# Fitting an antibody to the Dickeya chrysanthemi proteinase inhibitor

This site on the proteinase inhibitor from Dickeya chrysanthemi poses a problem of mixed chemistry. Its strands and loops put hydrophobic side chains beside charged ones, so a binder has to cover greasy surface without stranding polar groups away from water.

Target sequence: SSLRLPSAAELSGQWVLSGAEQHCDIRLNTDVLDGTTWKLAGDTACLQKLLPEAPVGWRPTPDGLTLTQADGSAVAFFSRNRDRYEHKLVDGSVRTLKKKA

Starting antibody Fv: VH: QVQLQQSGPRLVRPSQTLSLTCAISGDSISKRLRVWSWIRQSPSRGLEWLGRTMYYKKWYNDYAVSVKSRITVNPDTSRNQFTLQLNSVTPEDTALYYCARDGGGYAIVYFSGFDYWGQGTLVTVSS VL: QSALTQPASVSGSPGQSITISCTGTSSDAGRLYFVNWYQQHPDKAPKVLLYETMIRRSGVSSRFSGSKSGNTASLTISGLQAEDQADYHCSSYASNNILVFGGGTKLTVL

Here is the predicted structure of the unmutated complex.
Amino acid sequence: SSLRLPSAAELSGQWVLSGAEQHCDIRLNTDVLDGTTWKLAGDTACLQKLLPEAPVGWRPTPDGLTLTQADGSAVAFFSRNRDRYEHKLVDGSVRTLKKKA
Amino acid sequence: QVQLQQSGPRLVRPSQTLSLTCAISGDSISKRLRVWSWIRQSPSRGLEWLGRTMYYKKWYNDYAVSVKSRITVNPDTSRNQFTLQLNSVTPEDTALYYCARDGGGYAIVYFSGFDYWGQGTLVTVSS
Amino acid sequence: QSALTQPASVSGSPGQSITISCTGTSSDAGRLYFVNWYQQHPDKAPKVLLYETMIRRSGVSSRFSGSKSGNTASLTISGLQAEDQADYHCSSYASNNILVFGGGTKLTVL
């Protein structure tokens, strides 16, 4: 069967980005940032501890969820595994993105 | 504007080391969210990713299995360039060699694909 | 042998739609993720058309679209034009974080 691309509305809301001992709250908004990219809100200092750059945007993808820079370029792709989205860094550590209830 | 300028010899004898340099302008080799790769292309094997270097808190390298025992990719931050060294070449290493920037990385996924490419260097391995 | 299989050639007439496939062949069930597509005209470096399976790079015509079903990704070109005649390459990540290209597809516009 074909993969279905989730809508921004389906994935929008409050999420938690987690790694090791740190958690960052983020909001995936439905306000347009650029093209097929939507705005992300979160604490820049917190996000920079967990990712190479603090993202300011996001988009749904067929296999998961991508967090982006302002110009739409990817910061991190999180592959979907049921209700969790996972990203593996070059050092082998894992980051997890999960929607709050 | 980002440009990648390649240099290096175009003829290499079997068993020697192939060395190529990729100089970067309009960007920084140590900037985060950048992956710097070498790719080659031949009629028999098409495009073939060889390896990469990237900076994230420290330098990381990854190499294709087919060349892992013979390849080194080195960043040079002072000259804003990166190099390819491929040891013990054979005629099967004859190919058009490209350096390229990838906005995404393995396992860290920054996915804009290879958005800037060097001009290409046709390297012939022959006696 | 590439871990990603593409047809060696495809052809179509101006105005038609054509599709180029990219199929994973892997002991890990051939799952493709984060597929990119490149267009390459003769004597030039490849140019990225799509990334993340279906996202068009800035400046790429909406005639190019991408999709994925199971272990096969597809590039579709609608409204085929003469300048679309080129080689097309897919890429994806294989196991162990190795980047892999497909074998390439030569598109001929009749």

Every structure and effect described here comes from a computational prediction, and none is measured. Numbering is sequential along each chain. Antibody residues are marked heavy or light, and each round is built on and compared with the best design so far.

## The heavy loops, with a light CDR2 edit

Round 1 makes heavy I108P, which leaves the ranking about level and is not kept. Isoleucine lies against target P52, H87, L89 and V90, while proline retains only V90. Nearby, heavy G105 gains a backbone hydrogen bond with target A74, and heavy Y106 reaches target R59 and T66, perhaps offsetting the lost packing.

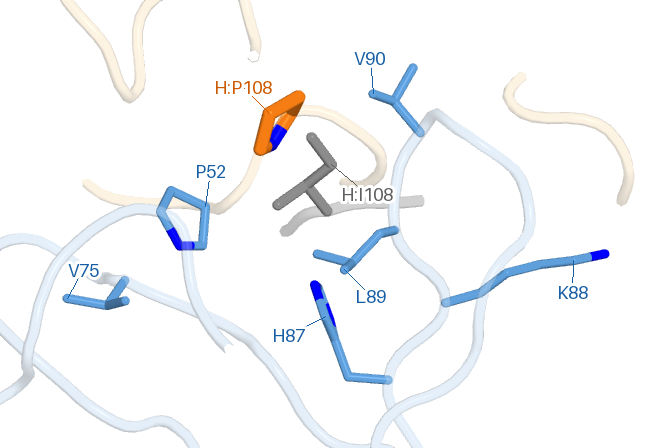
Heavy I108P near target P52, H87, L89 and V90, with the old side chain gray, the new one orange and the target's residues blue. The close-ups each come from a single predicted structure, whose polar contacts are dashed; the text counts only contacts that most of the models share.

Round 2 pairs heavy Y106G with light I55V. The design ranks higher, and both edits carry forward. The tyrosine has no steady partner, whereas glycine forms a backbone hydrogen bond with target A74. Light 55 rests against target R59 either way. Glycine's flexibility may let the main chain approach the target, but neither edit is tested alone.

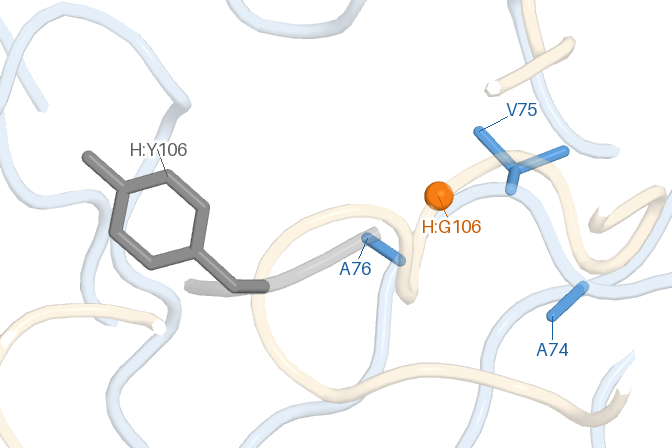
Heavy Y106G beside target A74, V75 and A76, with the old binder overlaid on the new pose.

Heavy Y60H, in round 3, is predicted to be harmful and is dropped. Both rings contact target V90 and D91, although the smaller, more polar histidine may cover the valine less well. Heavy R32 also loses its salt bridge to target E53, so the cause need not be local.

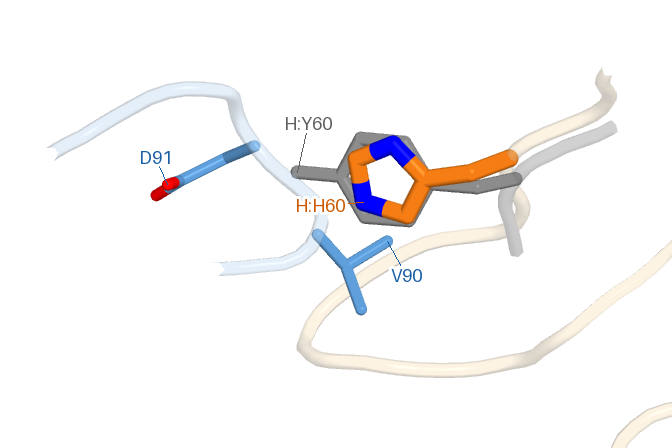
Heavy Y60H with target V90 and D91.

Round 4 combines heavy L33Y and V109D, ranks about the same, and is set aside. Heavy 33 trades target P52 for Q69 while staying on E53. At heavy 109, valine's packing against target K88, L89 and V90 gives way to aspartate's faint contact with S79 and K88. The antibody repositions, and new backbone hydrogen bonds to target K88 and V90 may compensate.

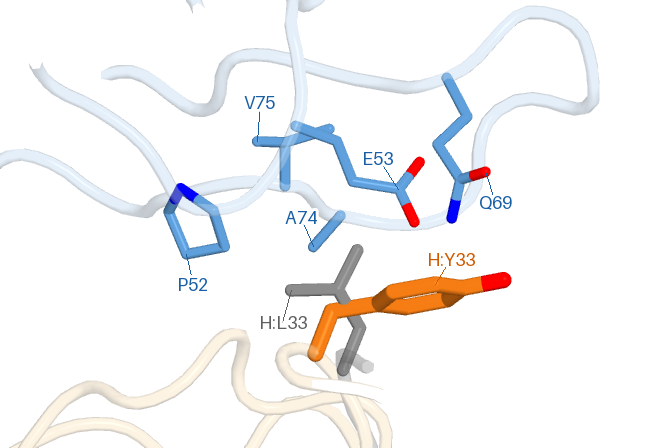
Heavy L33Y among target P52, E53, Q69 and V75.

With heavy G105W in round 5, the design ranks slightly lower, so glycine stays. Where glycine only grazes target A74, tryptophan bonds to that residue's backbone and lies against A74 and F77. However, heavy G106 loses its own bond to target A74, and heavy Y56 leaves target P52. Accommodating the large ring seems to cost a little more than it returns.

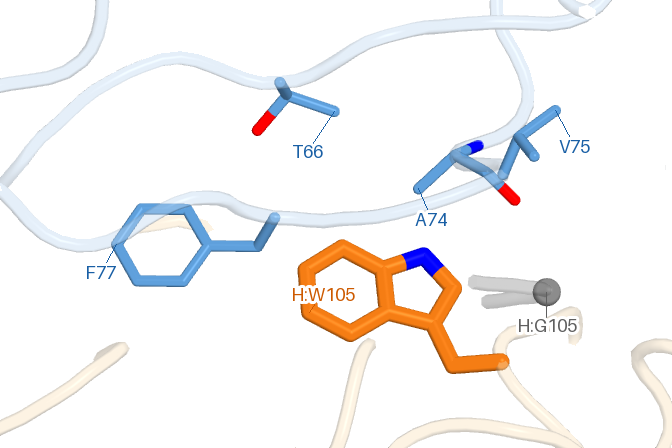
Heavy G105W near target T66, A74, V75 and F77.

Round 6 introduces heavy G105A and G106A, a pair predicted to be harmless but not adopted. The backbone hydrogen bond with target A74 passes from heavy 106 to heavy 105, which also meets target V75. The loop apparently absorbs small side chains by changing which residue supplies the bond.

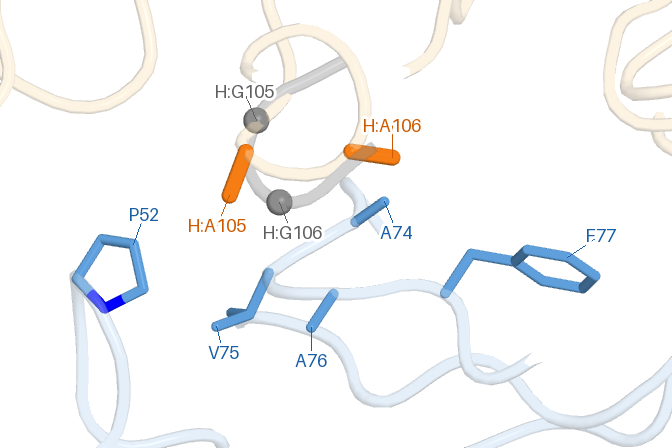
Heavy G105A and G106A alongside target A74, V75, A76 and F77.

## The light loops around target P62, D63 and F77

Light F34L ranks higher in round 7 and joins the best design so far. Leucine preserves phenylalanine's contact with target F77 and adds a hydrogen bond from its backbone to target D63. Light T53 also bonds to that aspartate, and light E52 settles against target T61. The smaller hydrophobe plausibly lets these polar groups seat better while still covering the target's ring.

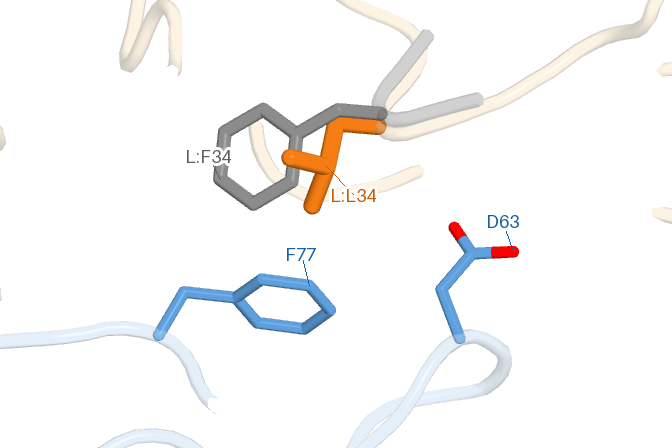
Light F34L with target D63 and F77.

Round 8 tests light M54L, with no appreciable change in rank, and methionine remains. Methionine spans target L5 and P62, but the shorter, branched leucine reaches only P62. The L5 contact looks dispensable, though the heavy chain's contacts also rearrange.

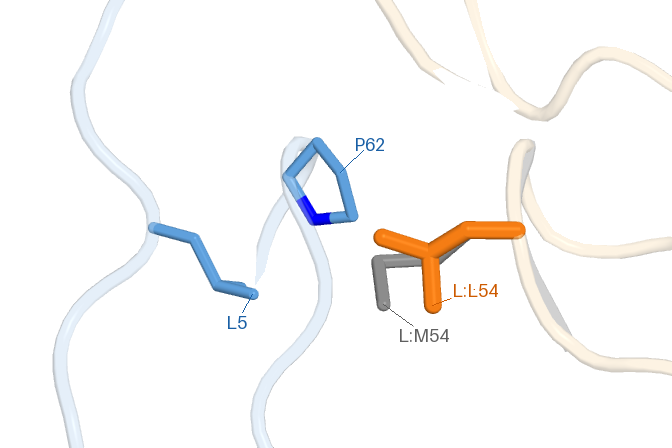
Light M54L beside target L5 and P62.

Light Y33S, the edit in round 9, is predicted to be harmless and is not retained. Tyrosine leans on target D63 and F77 and hydrogen bonds to S79, while serine merely brushes D63. Either the ring contributes little overall, or gains elsewhere make up for it, including a bond from heavy Y110 to the backbone of target K88.

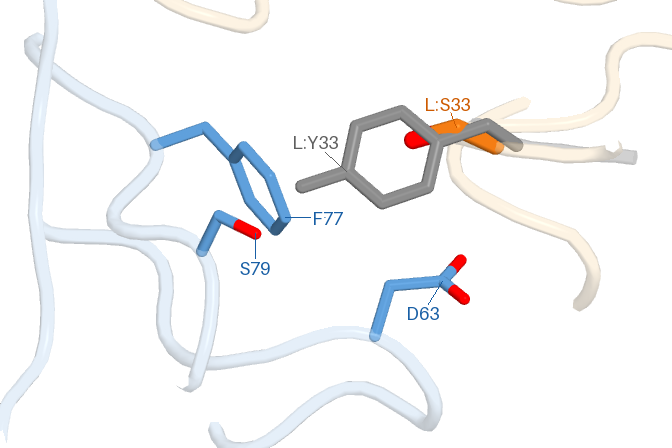
Light Y33S near target D63, F77 and S79.

## Heavy CDR3 and the surrounding loops

In round 10, heavy Y56W and A107F together rank about level, so neither goes forward. Tryptophan holds target P52 and V90 but gives up L89. At heavy 107, alanine meets only target P52, whereas phenylalanine adds L51, H87 and L89, plus a backbone bond with V90. Heavy R32 loses its salt bridge to target E53. The broader hydrophobic coverage brings no net predicted benefit.

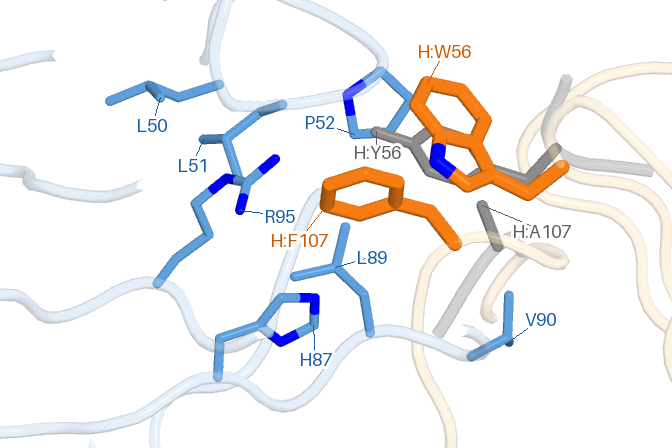
Heavy Y56W and A107F among target L51, P52, H87, L89 and V90.

Round 11 makes heavy V109Q and Y110Q, which rank lower and are discarded. Heavy 109 comes off target K88, L89 and V90. Heavy 110 exchanges aromatic packing against target F77 and H87 for hydrogen bonds to the backbone of A74, V75 and A76. The antibody moves, and light Y33 loses its contacts. Since a polar residue at heavy 109 is tolerated in round 4, the missing ring is the likelier cause, though paired edits cannot establish that.

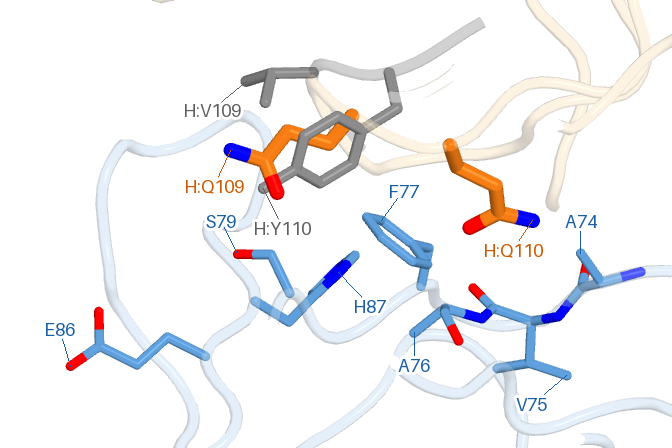
Heavy V109Q and Y110Q near target A74, V75, F77, S79 and H87.

Heavy I108H and light T53A are predicted to be harmless together in round 12, and the best design so far stands. Isoleucine by now only skims target V90, while histidine bonds to the backbone of V75 and F77 and contacts A76, F77 and H87. Light 53 stays on target P62 but, lacking a hydroxyl, loses its bond to D63. Gains and losses may cancel.

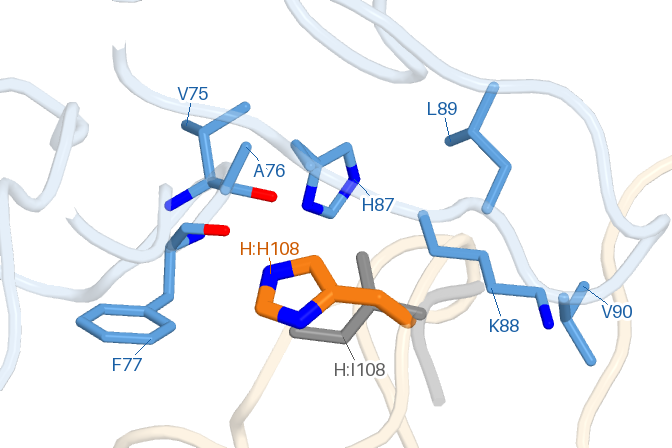
Heavy I108H with target V75, A76, F77 and H87.

Round 13 brings heavy A107G with light Y33I. The pair is predicted to be helpful and is kept. Glycine gives up alanine's packing against target P52. Isoleucine lacks tyrosine's bond to target S79 and sits only loosely by D63 and F77. These thinner contacts do not explain the gain. Extra freedom in the heavy loop is one possibility, but the credit cannot be divided.

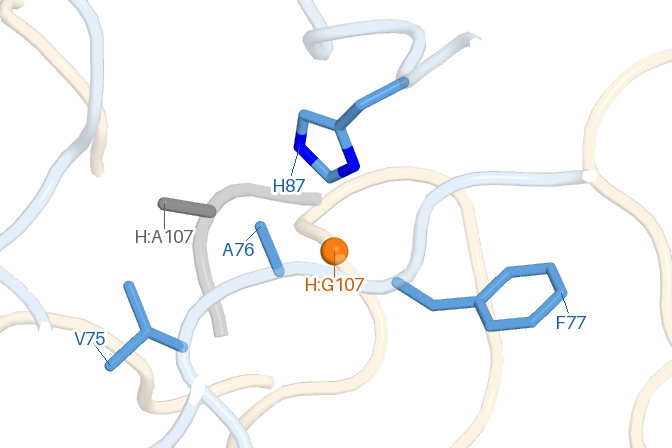
Heavy A107G near target V75, A76, F77 and H87, with the old binder superimposed on the new pose.

## Positions facing target R59, D63 and K88

In round 14, light L32K ranks far lower and is rejected. Leucine hardly reaches target D63, while lysine lies against it without forming a salt bridge and bonds through its backbone to target S79. The antibody sits differently, with heavy L33 leaving target V75 and heavy V109 leaving target K88 and V90. That wider disturbance probably outweighs the local gains.

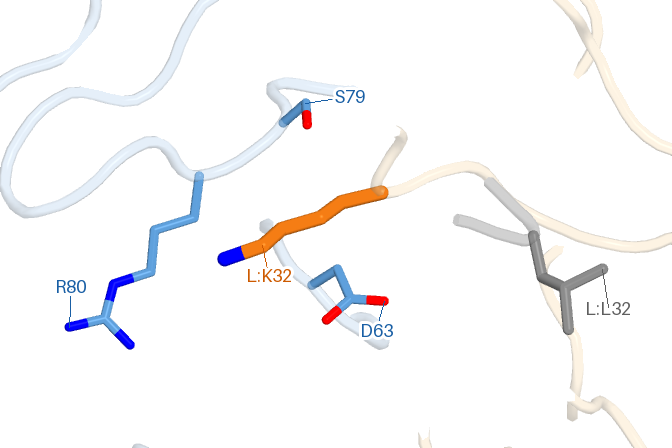
Light L32K beside target D63, S79 and R80, with the old binder overlaid on the new pose.

The framework edit light Y51Q is predicted to be harmful in round 15, so tyrosine stays. Both side chains make only marginal contact with target R59. Yet light E52 loses packing against target T66, light T53 against target P62, and heavy V109 against target V90. The ring may support the interface indirectly by positioning its neighbours.

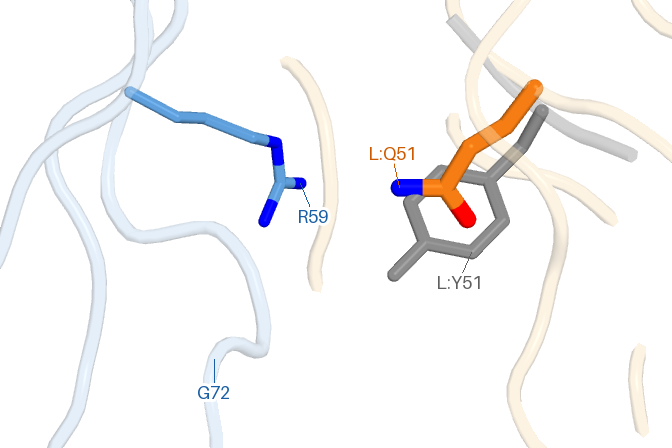
Light Y51Q with target R59 and G72.

Round 16 makes heavy I108S, which ranks higher and carries forward. Isoleucine contacts target V90 in this background, while serine sits lightly along H87 through V90. Next door, heavy V109 gains a backbone hydrogen bond with target K88. A small side chain may ease the main chain toward this strand, which would fit the lack of benefit from rigid proline or bulky histidine in earlier backgrounds.

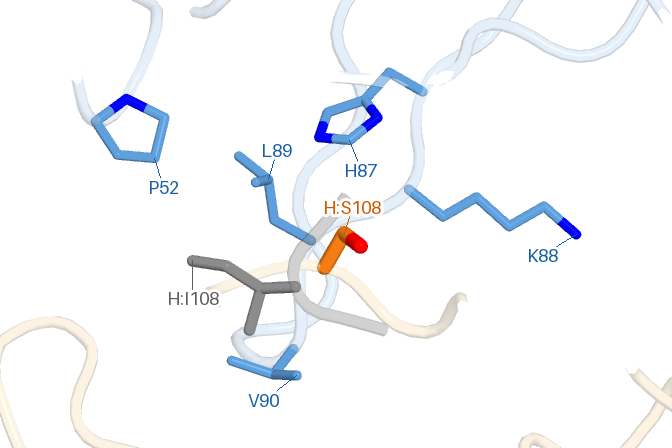
Heavy I108S alongside target H87, K88, L89 and V90.

With light E52L in round 17, the design ranks far lower, and glutamate is retained. Glutamate forms a salt bridge with target R59, hydrogen bonds to T66 and lies against T61 and T66. Leucine keeps only the T61 contact, probably leaving the arginine and hydroxyl poorly partnered. Heavy K57 also ends up near target R95, a potentially repulsive pairing.

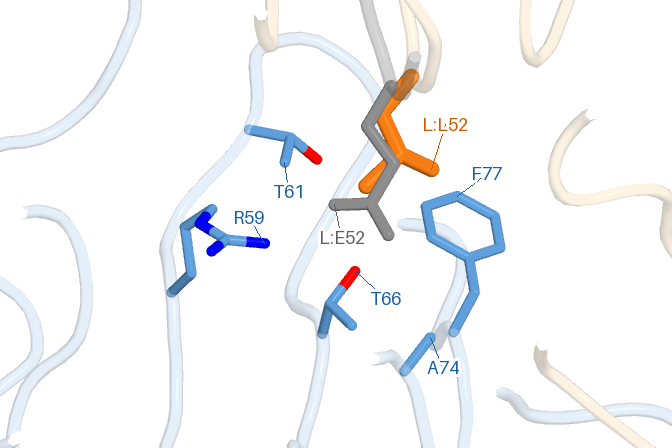
Light E52L near target R59, T61 and T66.

## The whole interface

The best design overall carries heavy Y106G, A107G and I108S with light Y33I, F34L and I55V. It ranks far higher than the start, and its interface is predicted with confidence.

Its sequence: VH: QVQLQQSGPRLVRPSQTLSLTCAISGDSISKRLRVWSWIRQSPSRGLEWLGRTMYYKKWYNDYAVSVKSRITVNPDTSRNQFTLQLNSVTPEDTALYYCARDGGGGGSVYFSGFDYWGQGTLVTVSS VL: QSALTQPASVSGSPGQSITISCTGTSSDAGRLILVNWYQQHPDKAPKVLLYETMVRRSGVSSRFSGSKSGNTASLTISGLQAEDQADYHCSSYASNNILVFGGGTKLTVL

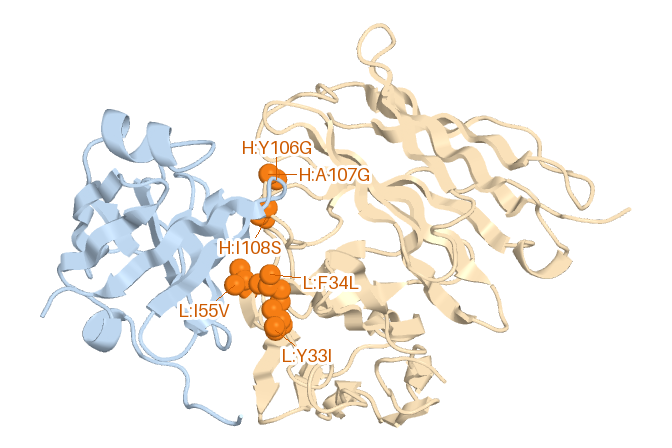
The whole final complex, with the target pale blue, the binder pale orange and side chains that differ from the start as orange spheres.

On the light chain, the predictions favor an acidic residue at 52 facing target R59 and T66, with tyrosine beside it at 51. They prefer leucine to phenylalanine at light 34, against target F77, while light 33 is more permissive.

On the heavy chain, they favor small residues across 105 to 108, in a loop whose backbone bonds with target A74, K88 and V90. Tyrosine is preferred at heavy 60, over target V90 and D91, and probably at heavy 110, against target F77 and H87.

The edits to avoid, by these predictions, are leucine in place of light E52, lysine at light 32, and smaller polar replacements for those tyrosines. Adding bulk to heavy CDR3 creates new contacts, but no variant that does so ranks higher.